User: What is the target, and where does the binder sit on it?

Advisor: It is the alpha/beta/alpha domain of an alpha-D-phosphohexomutase from Thermus, a family that moves phosphate groups around on sugars. The site is a largely greasy surface. Target helix residues Leu33, Leu36, Phe104, Leu108 and Met111 lie beside a strand running from Val45 to Leu49, with charged Lys82, Asp102 and Lys113 around them. The binder is a nanobody, and both chains are numbered sequentially. Every structure here is modelled, and every effect on binding comes from a computed interface score, not from an experiment.

User: Here are the starting sequences.
Target: MGLEEDLRELHPLPHPLFYGVDPDPKPENLPTLLVLMKAVEPPAVGFALDGDADRLSVVLPGGEVMPPDRVLKALEEALKGKEVQGDGQGRYLFPWYLPEPDPFLAALLLMGKLL
Parent sequence at the start: DVQLVESGGGLVQAGGSLRVSCAASGRTSSILLMGWFRQAPGKEREFVAAIRWSDDRTYYADSVKGRFTISRDSAKNTVYLQMNSLKPEDTAVYYCAAFARPPGGPSGALAALAYWGQGTQVTVSS

Predicted starting complex, target first:
Amino acid sequence: MGLEEDLRELHPLPHPLFYGVDPDPKPENLPTLLVLMKAVEPPAVGFALDGDADRLSVVLPGGEVMPPDRVLKALEEALKGKEVQGDGQGRYLFPWYLPEPDPFLAALLLMGKLL
Amino acid sequence: DVQLVESGGGLVQAGGSLRVSCAASGRTSSILLMGWFRQAPGKEREFVAAIRWSDDRTYYADSVKGRFTISRDSAKNTVYLQMNSLKPEDTAVYYCAAFARPPGGPSGALAALAYWGQGTQVTVSS
């Protein structure tokens, strides 16, 4: 079984925001993570972060990328009343914790909720 | 492949202290974050505390903030959870967790899998 991990980074040089680049770029290592998650046995969850470490993609066993609205709902359930905001594009903000998106806190909460 | 082994659980009276440890082995250079979750009987597993490998940033659930301290020994790939002022509601199985890059990726990849330990029982008597 061949397992691959690739560096997931946004293309930092050519994009003054959306200059000629897909305005919603996915992590480069997401294709590699999808292959791995198709082979993994539950319980498991995979996470891919972008190069700026502010977006999170969540991959379920079988290779399904969890839609951002389902991720946000799972985070809301895990927080039981504490606020979380999502932009629909993989950024999750916890205003009571820090004033910027935190994919690591999101991943931690999802580990508890989904596993 | 990352393997996690918890130790240090036990029985303690309310108001007491206990320290649990989690040792990581295998592909430990892949670890991005380690931490603790707990599950009490009849309840969902909940996040407790975590420490990020790159900068030692710590995360705490509100229910333990101020009472629990997570730390690590960088030389041993081990995290510790110091639990003070323990309450009966802290009774749970405590699971070590790691967030680590998948095997076979190029250096610097920003993807992760979650790994769990087998758990260690902490019982706080009234």
The first round combines F99Y and L110G, both in CDR3. Phe99 packs against target Phe47 and Ala107. Leu110 packs on target Leu49 and pairs with it backbone to backbone, and its backbone also bonds to Asn29. What happens?

Advisor: Predicted affinity falls, so the parent sequence stays as it is. The model finds no dependable placement for the variant, so its new contacts can't be read. Glycine has no side chain to cover Leu49, which may contribute, but the round can't separate the two substitutions.

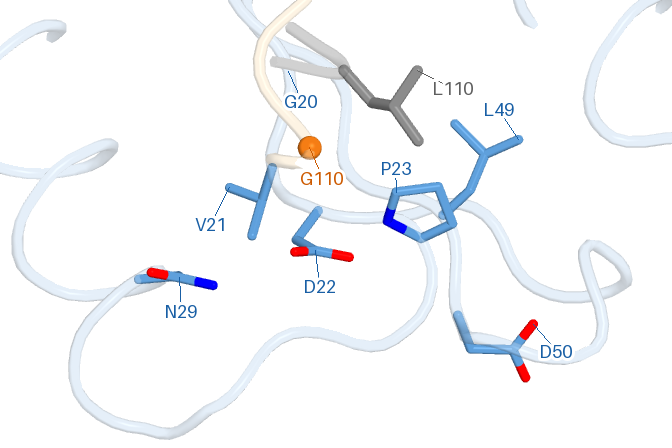
Close-up of L110G, with the old side chain in gray, the new one in orange and target residues, including Asn29 and Leu49, in blue. These views use one predicted model apiece and draw its polar contacts as dashes; a bond that most other predictions lack is treated as absent in the text.

User: Next come R27F and L33P in CDR1, with P103F in CDR3. Binder Leu33 packs on target Phe104 and Leu108, while Arg27 and Pro103 have no steady contact. Does the trio help?

Advisor: It is predicted to be damaging, and the parent sequence is kept. Again no trustworthy pose emerges. Proline's rigid ring may disturb the CDR1 loop that presents residue 33, though either new phenylalanine could share the blame.

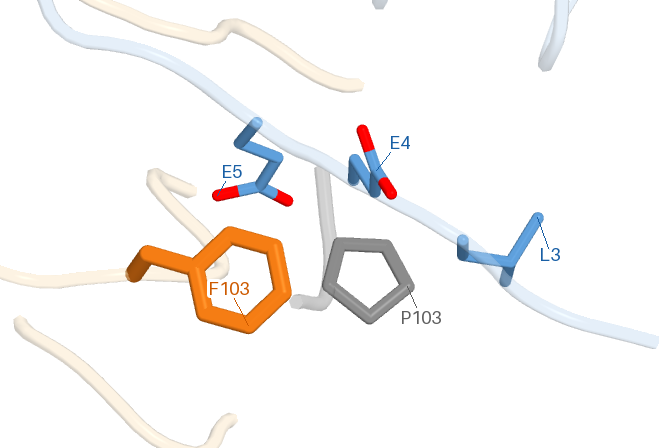
Close-up of P103F, with the variant laid onto the earlier design's pose and target Leu3, Glu4 and Glu5 drawn.

User: What about P106H alone? Pro106 is in CDR3 and has no steady contact with the target.

Advisor: This substitution is predicted to be tolerated, with affinity about level, and the parent sequence does not change. His106 makes no steady contact either. The modelled pose shifts somewhat, but a side chain away from the target probably has little direct influence.

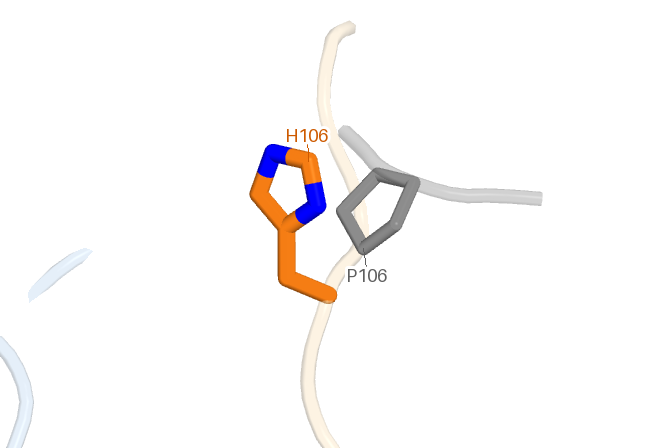
Close-up of P106H, with the old binder laid onto the new pose and no target residue near enough to be drawn.

User: The next round pairs F99L with A114S in CDR3. Phe99 still packs on target Phe47 and Ala107, and Ala114 rests against Met111. What does the pair do?

Advisor: Predicted affinity rises by a large margin, and both substitutions enter the parent sequence. Leu99 packs on target Phe47 and Met111. Ser114 keeps Met111 and adds two hydrogen bonds to Val45, one between backbones and one from its side chain to Val45's backbone. The pose also shifts, bringing binder Arg45 onto Leu115, Ala109 onto Asn29 and Leu113 onto Met37. Serine's small polar group plausibly helps, but the credit belongs to the pair.

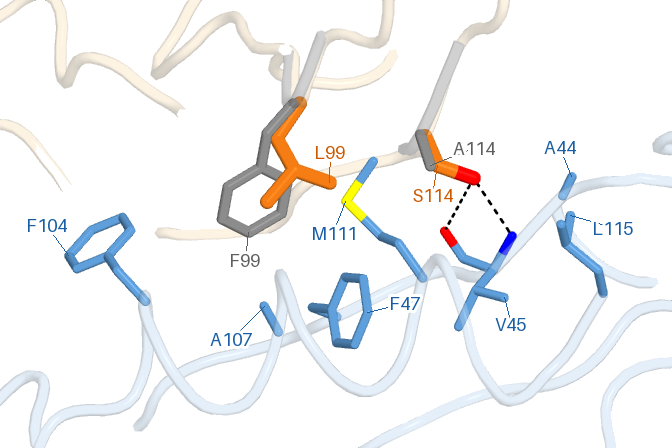
Close-up of F99L and A114S, with target Val45, Phe47 and Met111 among the residues drawn.

User: Now S114L. Ser114 has just been described bonding to Val45 and packing on Met111. Would a larger, greasier residue do better there?

Advisor: It is expected to hurt badly, and Ser114 stays. The model no longer settles on a reliable pose. Leucine is bulkier and has no hydroxyl to make the side-chain hydrogen bond, which is a likely reason.

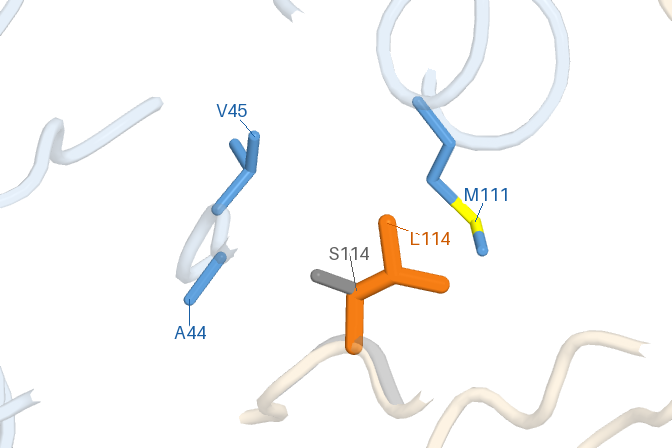
Close-up of S114L, with the variant laid onto the earlier design's pose and target Ala44, Val45 and Met111 drawn.

User: Then R57N in CDR2 with A112V in CDR3. Arg57 packs on target Tyr97 and Leu98, and Ala112 pairs with Phe47 through its backbone.

Advisor: Together they are predicted to be strongly damaging, so neither is carried forward. Asn57 hydrogen-bonds to Tyr97, and Val112 keeps the backbone pairing while packing on Phe47. Yet the pose shifts, and binder Arg45, Ala109 and Leu113 lose their contacts with Leu115, Asn29 and Met37. Asparagine is shorter and lacks arginine's positive charge, a possible cost near Asp102, but the valine's share is unknown.

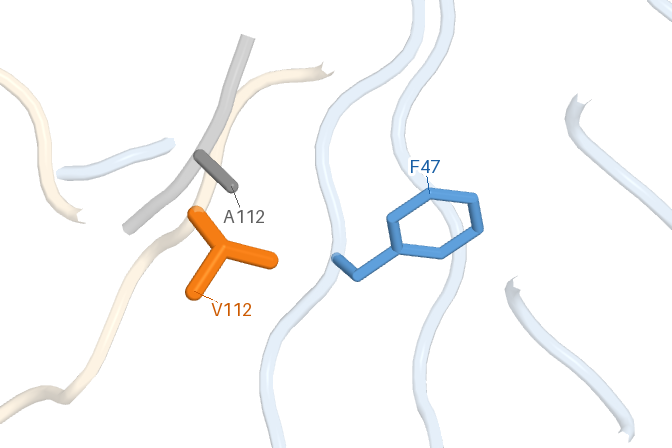
Close-up of A112V, with target Phe47 drawn.

User: The next round is all in CDR3: P106Y, L110G and S114R. In the parent sequence, Pro106 now packs on Asn29, Leu110 packs on and pairs with Leu49, and Ser114 bonds to Val45 and touches Met111.

Advisor: Predicted affinity falls, and the parent sequence stands. Tyr106 reaches target Thr32 and Leu36. Arg114 packs on Val45 and Met111, and its side chain bonds to the backbones of target Met111 and Leu114. Gly110, however, only grazes the strand, without the Leu49 pairing. Losing that anchor may outweigh the gains, though the three effects can't be separated.

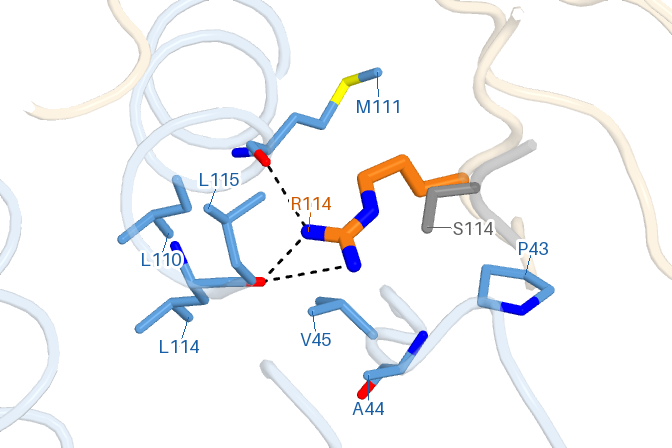
Close-up of S114R, with target Val45, Met111 and Leu114 among the residues drawn.

User: How about L33I in CDR1 with L99K and A111I in CDR3? Binder Leu33 packs on Phe104 and Leu108, Leu99 on Phe47 and Met111, and Ala111 on Asn29.

Advisor: A steep drop in affinity is predicted, and all three are left out. No believable pose results. Lysine would put a positive charge against greasy Phe47 and Met111, a likely problem, but the two isoleucines are not cleared.

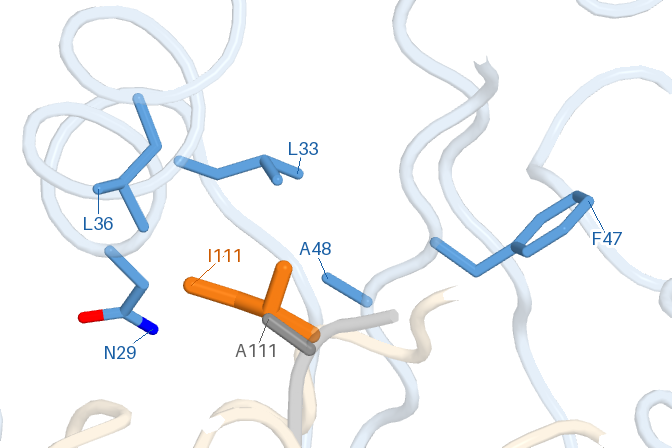
Close-up of A111I, with target Asn29, Leu33, Phe47 and Ala48 among the residues drawn.

User: Next is a single substitution, L113P. Leu113, in CDR3, packs on target Met37.

Advisor: It is expected to hurt severely, so Leu113 remains. Pro113 makes only slight contact with Val45. Elsewhere, Leu110 loses its backbone pairing with Leu49, Arg57 leaves Tyr97 and Arg45 leaves Leu115. Proline's stiff backbone probably disrupts a stretch that depends on pairing with the target strand.

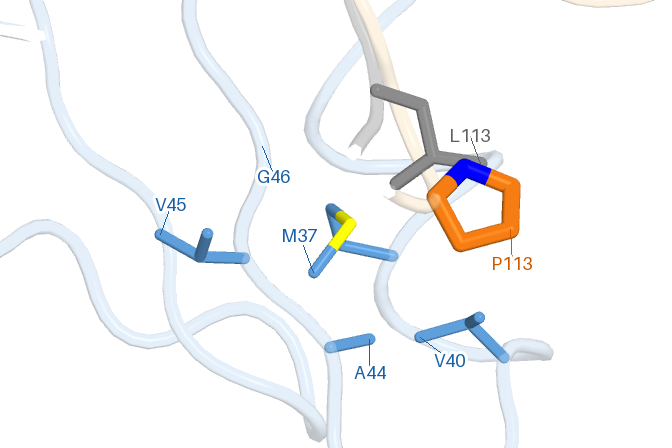
Close-up of L113P, with target Met37, Val45 and Gly46 among the residues drawn.

User: And A111S alone? Ala111 packs on target Asn29.

Advisor: This one is predicted to be advantageous, so Ser111 joins the parent sequence. Its contacts are only light ones, with target Leu33, Phe47 and Ala48, and the Asn29 packing is gone. The listed contacts don't explain the gain.

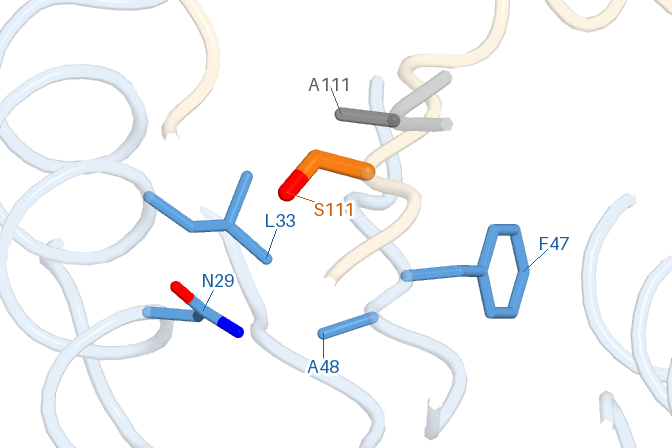
Close-up of A111S, with target Asn29, Leu33, Phe47 and Ala48 drawn.

User: Back to position 113 with L113T. Leu113 now packs on target Met37 and Val40.

Advisor: Predicted affinity falls sharply, and the substitution is dropped. Thr113 has only faint contact with Leu33, Met37, Val45 and Gly46, and binder Arg45 loses Leu115. Threonine is smaller and more polar than leucine, so it probably suits these greasy neighbors less well.

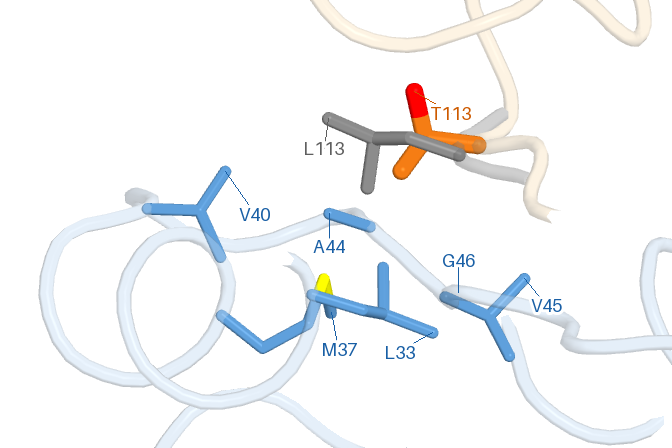
Close-up of L113T, with target Met37, Val40 and Val45 among the residues drawn.

User: Now L33V in CDR1 together with S114L in CDR3. Binder Leu33 packs on Phe104 and Leu108, and Ser114 holds its Val45 bonds and Met111 contact.

Advisor: The pair is predicted to be highly damaging, and the parent sequence is unchanged. There is no dependable pose to read. S114L did comparable harm alone, so it may account for this result, leaving L33V unjudged.

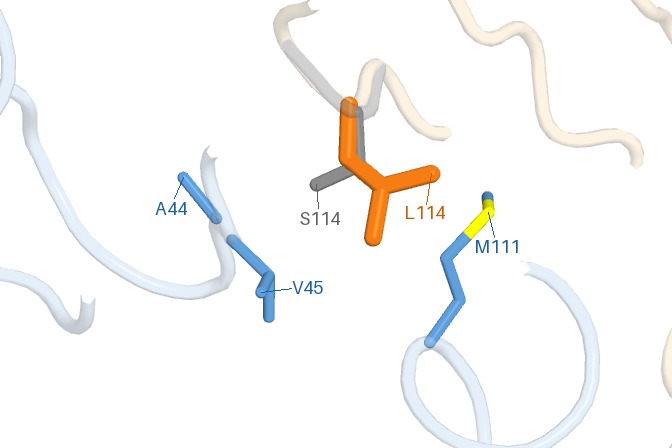
Close-up of S114L, with the variant laid onto the earlier design's pose and target Ala44, Val45 and Met111 drawn.

User: The next round joins S30D in CDR1 with A112F and L113I in CDR3. Ser30 has no steady contact, Ala112 pairs with Phe47 by backbone, and Leu113 packs on Met37 and Val40.

Advisor: The trio is expected to help, and all three enter the parent sequence. Phe112 keeps the pairing and packs on Leu49. Ile113 touches its neighbors only lightly, and Asp30 still has no steady contact. Nearby, binder Leu32 and Tyr59 gain Phe104, and Ser111 gains target Leu33. The extra greasy surface of Phe112 is a plausible contributor, but nothing isolates it.

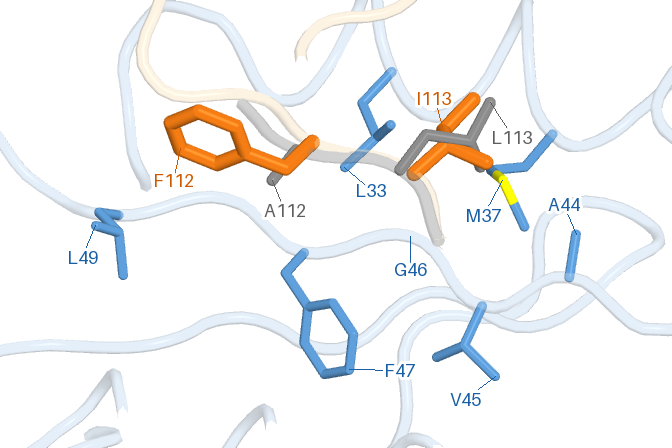
Close-up of A112F and L113I, with target Met37, Val45, Phe47 and Leu49 among the residues drawn.

User: What does Y59L do? Tyr59, in CDR2, packs on target Tyr97, Phe104, Leu105 and Leu108.

Advisor: Predicted affinity falls, so Tyr59 is kept. Leu59 holds on to Tyr97 and Leu105 but loses Phe104 and Leu108. The salt bridge between binder Arg57 and Asp102 also disappears. Leucine is smaller and lacks the aromatic ring, so it likely covers this patch less fully.

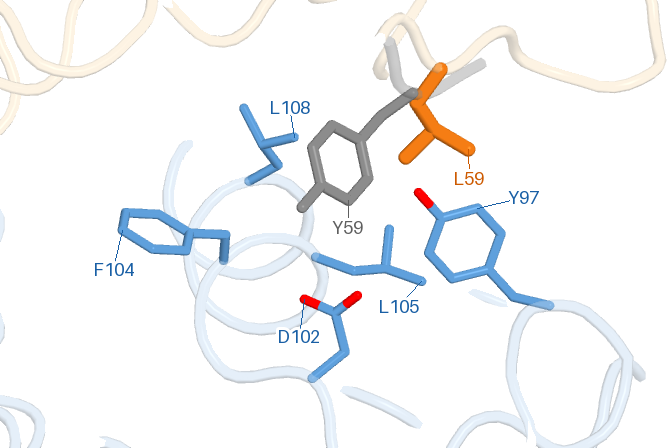
Close-up of Y59L, with target Tyr97, Phe104, Leu105 and Leu108 among the residues drawn.

User: Then T58I in CDR2 with F112L in CDR3. Thr58 only brushes Tyr97, while Phe112 pairs with Phe47 and packs on Leu49.

Advisor: The pair is predicted to be tolerated, with no clear change, and the parent sequence stays put. Ile58 still only brushes Tyr97. Leu112 keeps the backbone pairing but loses the Leu49 packing. Since both residues at 112 are greasy, the swap may simply be mild, though opposing effects could also cancel.

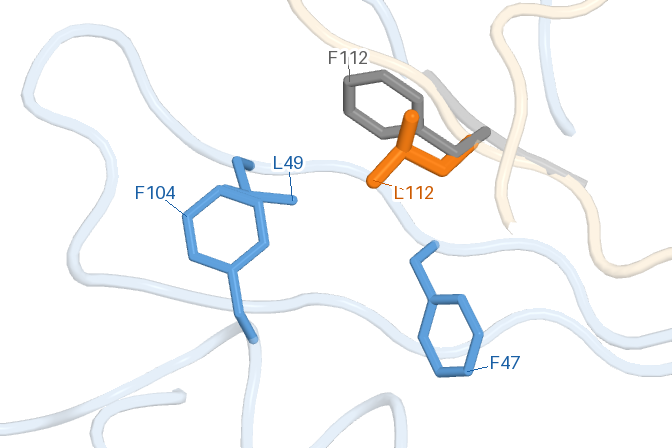
Close-up of F112L, with target Phe47, Leu49 and Phe104 drawn.

User: Finally, L110P, F112G and S114G, all in CDR3. These residues pair with Leu49, Phe47 and Val45 respectively; Leu110 and Phe112 also pack on Leu49, and Ser114 on Met111.

Advisor: Together they are predicted to be severely damaging, and none is adopted. All three backbone pairings survive, but the packing by these side chains is gone, as are Leu110's bond to Asn29 and Ser114's side-chain bond. The pose shifts, and binder Glu44 loses its salt bridge with Lys113. Pairing without side chains to back it up is probably too little, though no single substitution can be blamed.

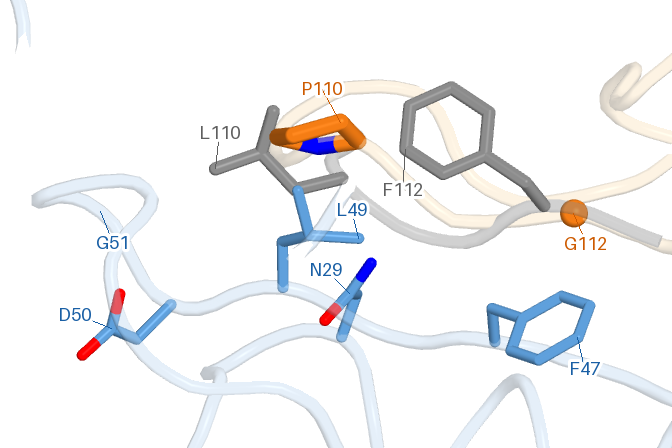
Close-up of L110P and F112G, with target Asn29, Phe47 and Leu49 among the residues drawn.

User: Which design ends up best?

Advisor: It is the parent sequence left by the S30D, A112F and L113I round, which also carries F99L, A114S and A111S. Its predicted affinity is far above the starting design's.
Best design: DVQLVESGGGLVQAGGSLRVSCAASGRTSDILLMGWFRQAPGKEREFVAAIRWSDDRTYYADSVKGRFTISRDSAKNTVYLQMNSLKPEDTAVYYCAALARPPGGPSGALSFISYWGQGTQVTVSS

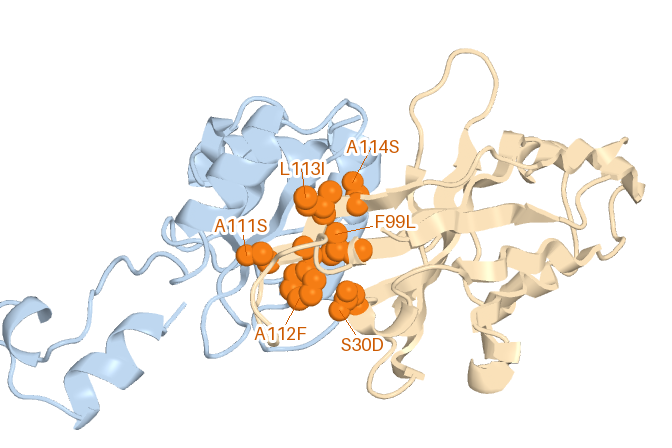
The whole final complex, with the target in pale blue, the binder in pale orange and the side chains that differ from the start as orange spheres.

User: So what does this target want from a binder?

Advisor: The predictions favor a CDR3 that pairs with the target strand through residues 110, 112 and 114 while covering it with well-chosen side chains. Position 114 favors small, polar serine; leucine there is predicted to be damaging even alone. Position 113 favors a greasy residue, leucine or isoleucine, over threonine or proline. Leucine looks best kept at 110, since every round replacing it with glycine or proline did worse, always alongside other substitutions. At 112, phenylalanine and leucine both appear acceptable. Leucine suits 99, and lysine there is a doubtful choice. Serine is favored at 111, for reasons the contacts leave open.

In CDR2, Tyr59 earns its place with a broad aromatic surface against Tyr97, Phe104, Leu105 and Leu108. Arg57 is worth keeping for its charge opposite Asp102, although its replacement was never tested alone. In CDR1, binder Leu33 covers Phe104 and Leu108; its substitutes all came in failing combinations, so the case for it is suggestive only. The framework adds salt bridges from Glu44 to Lys113 and from Asp62 to Lys82, neither tested directly. Above all, the predictions warn against trading greasy contacts for polar or missing side chains, and against bulk at 114.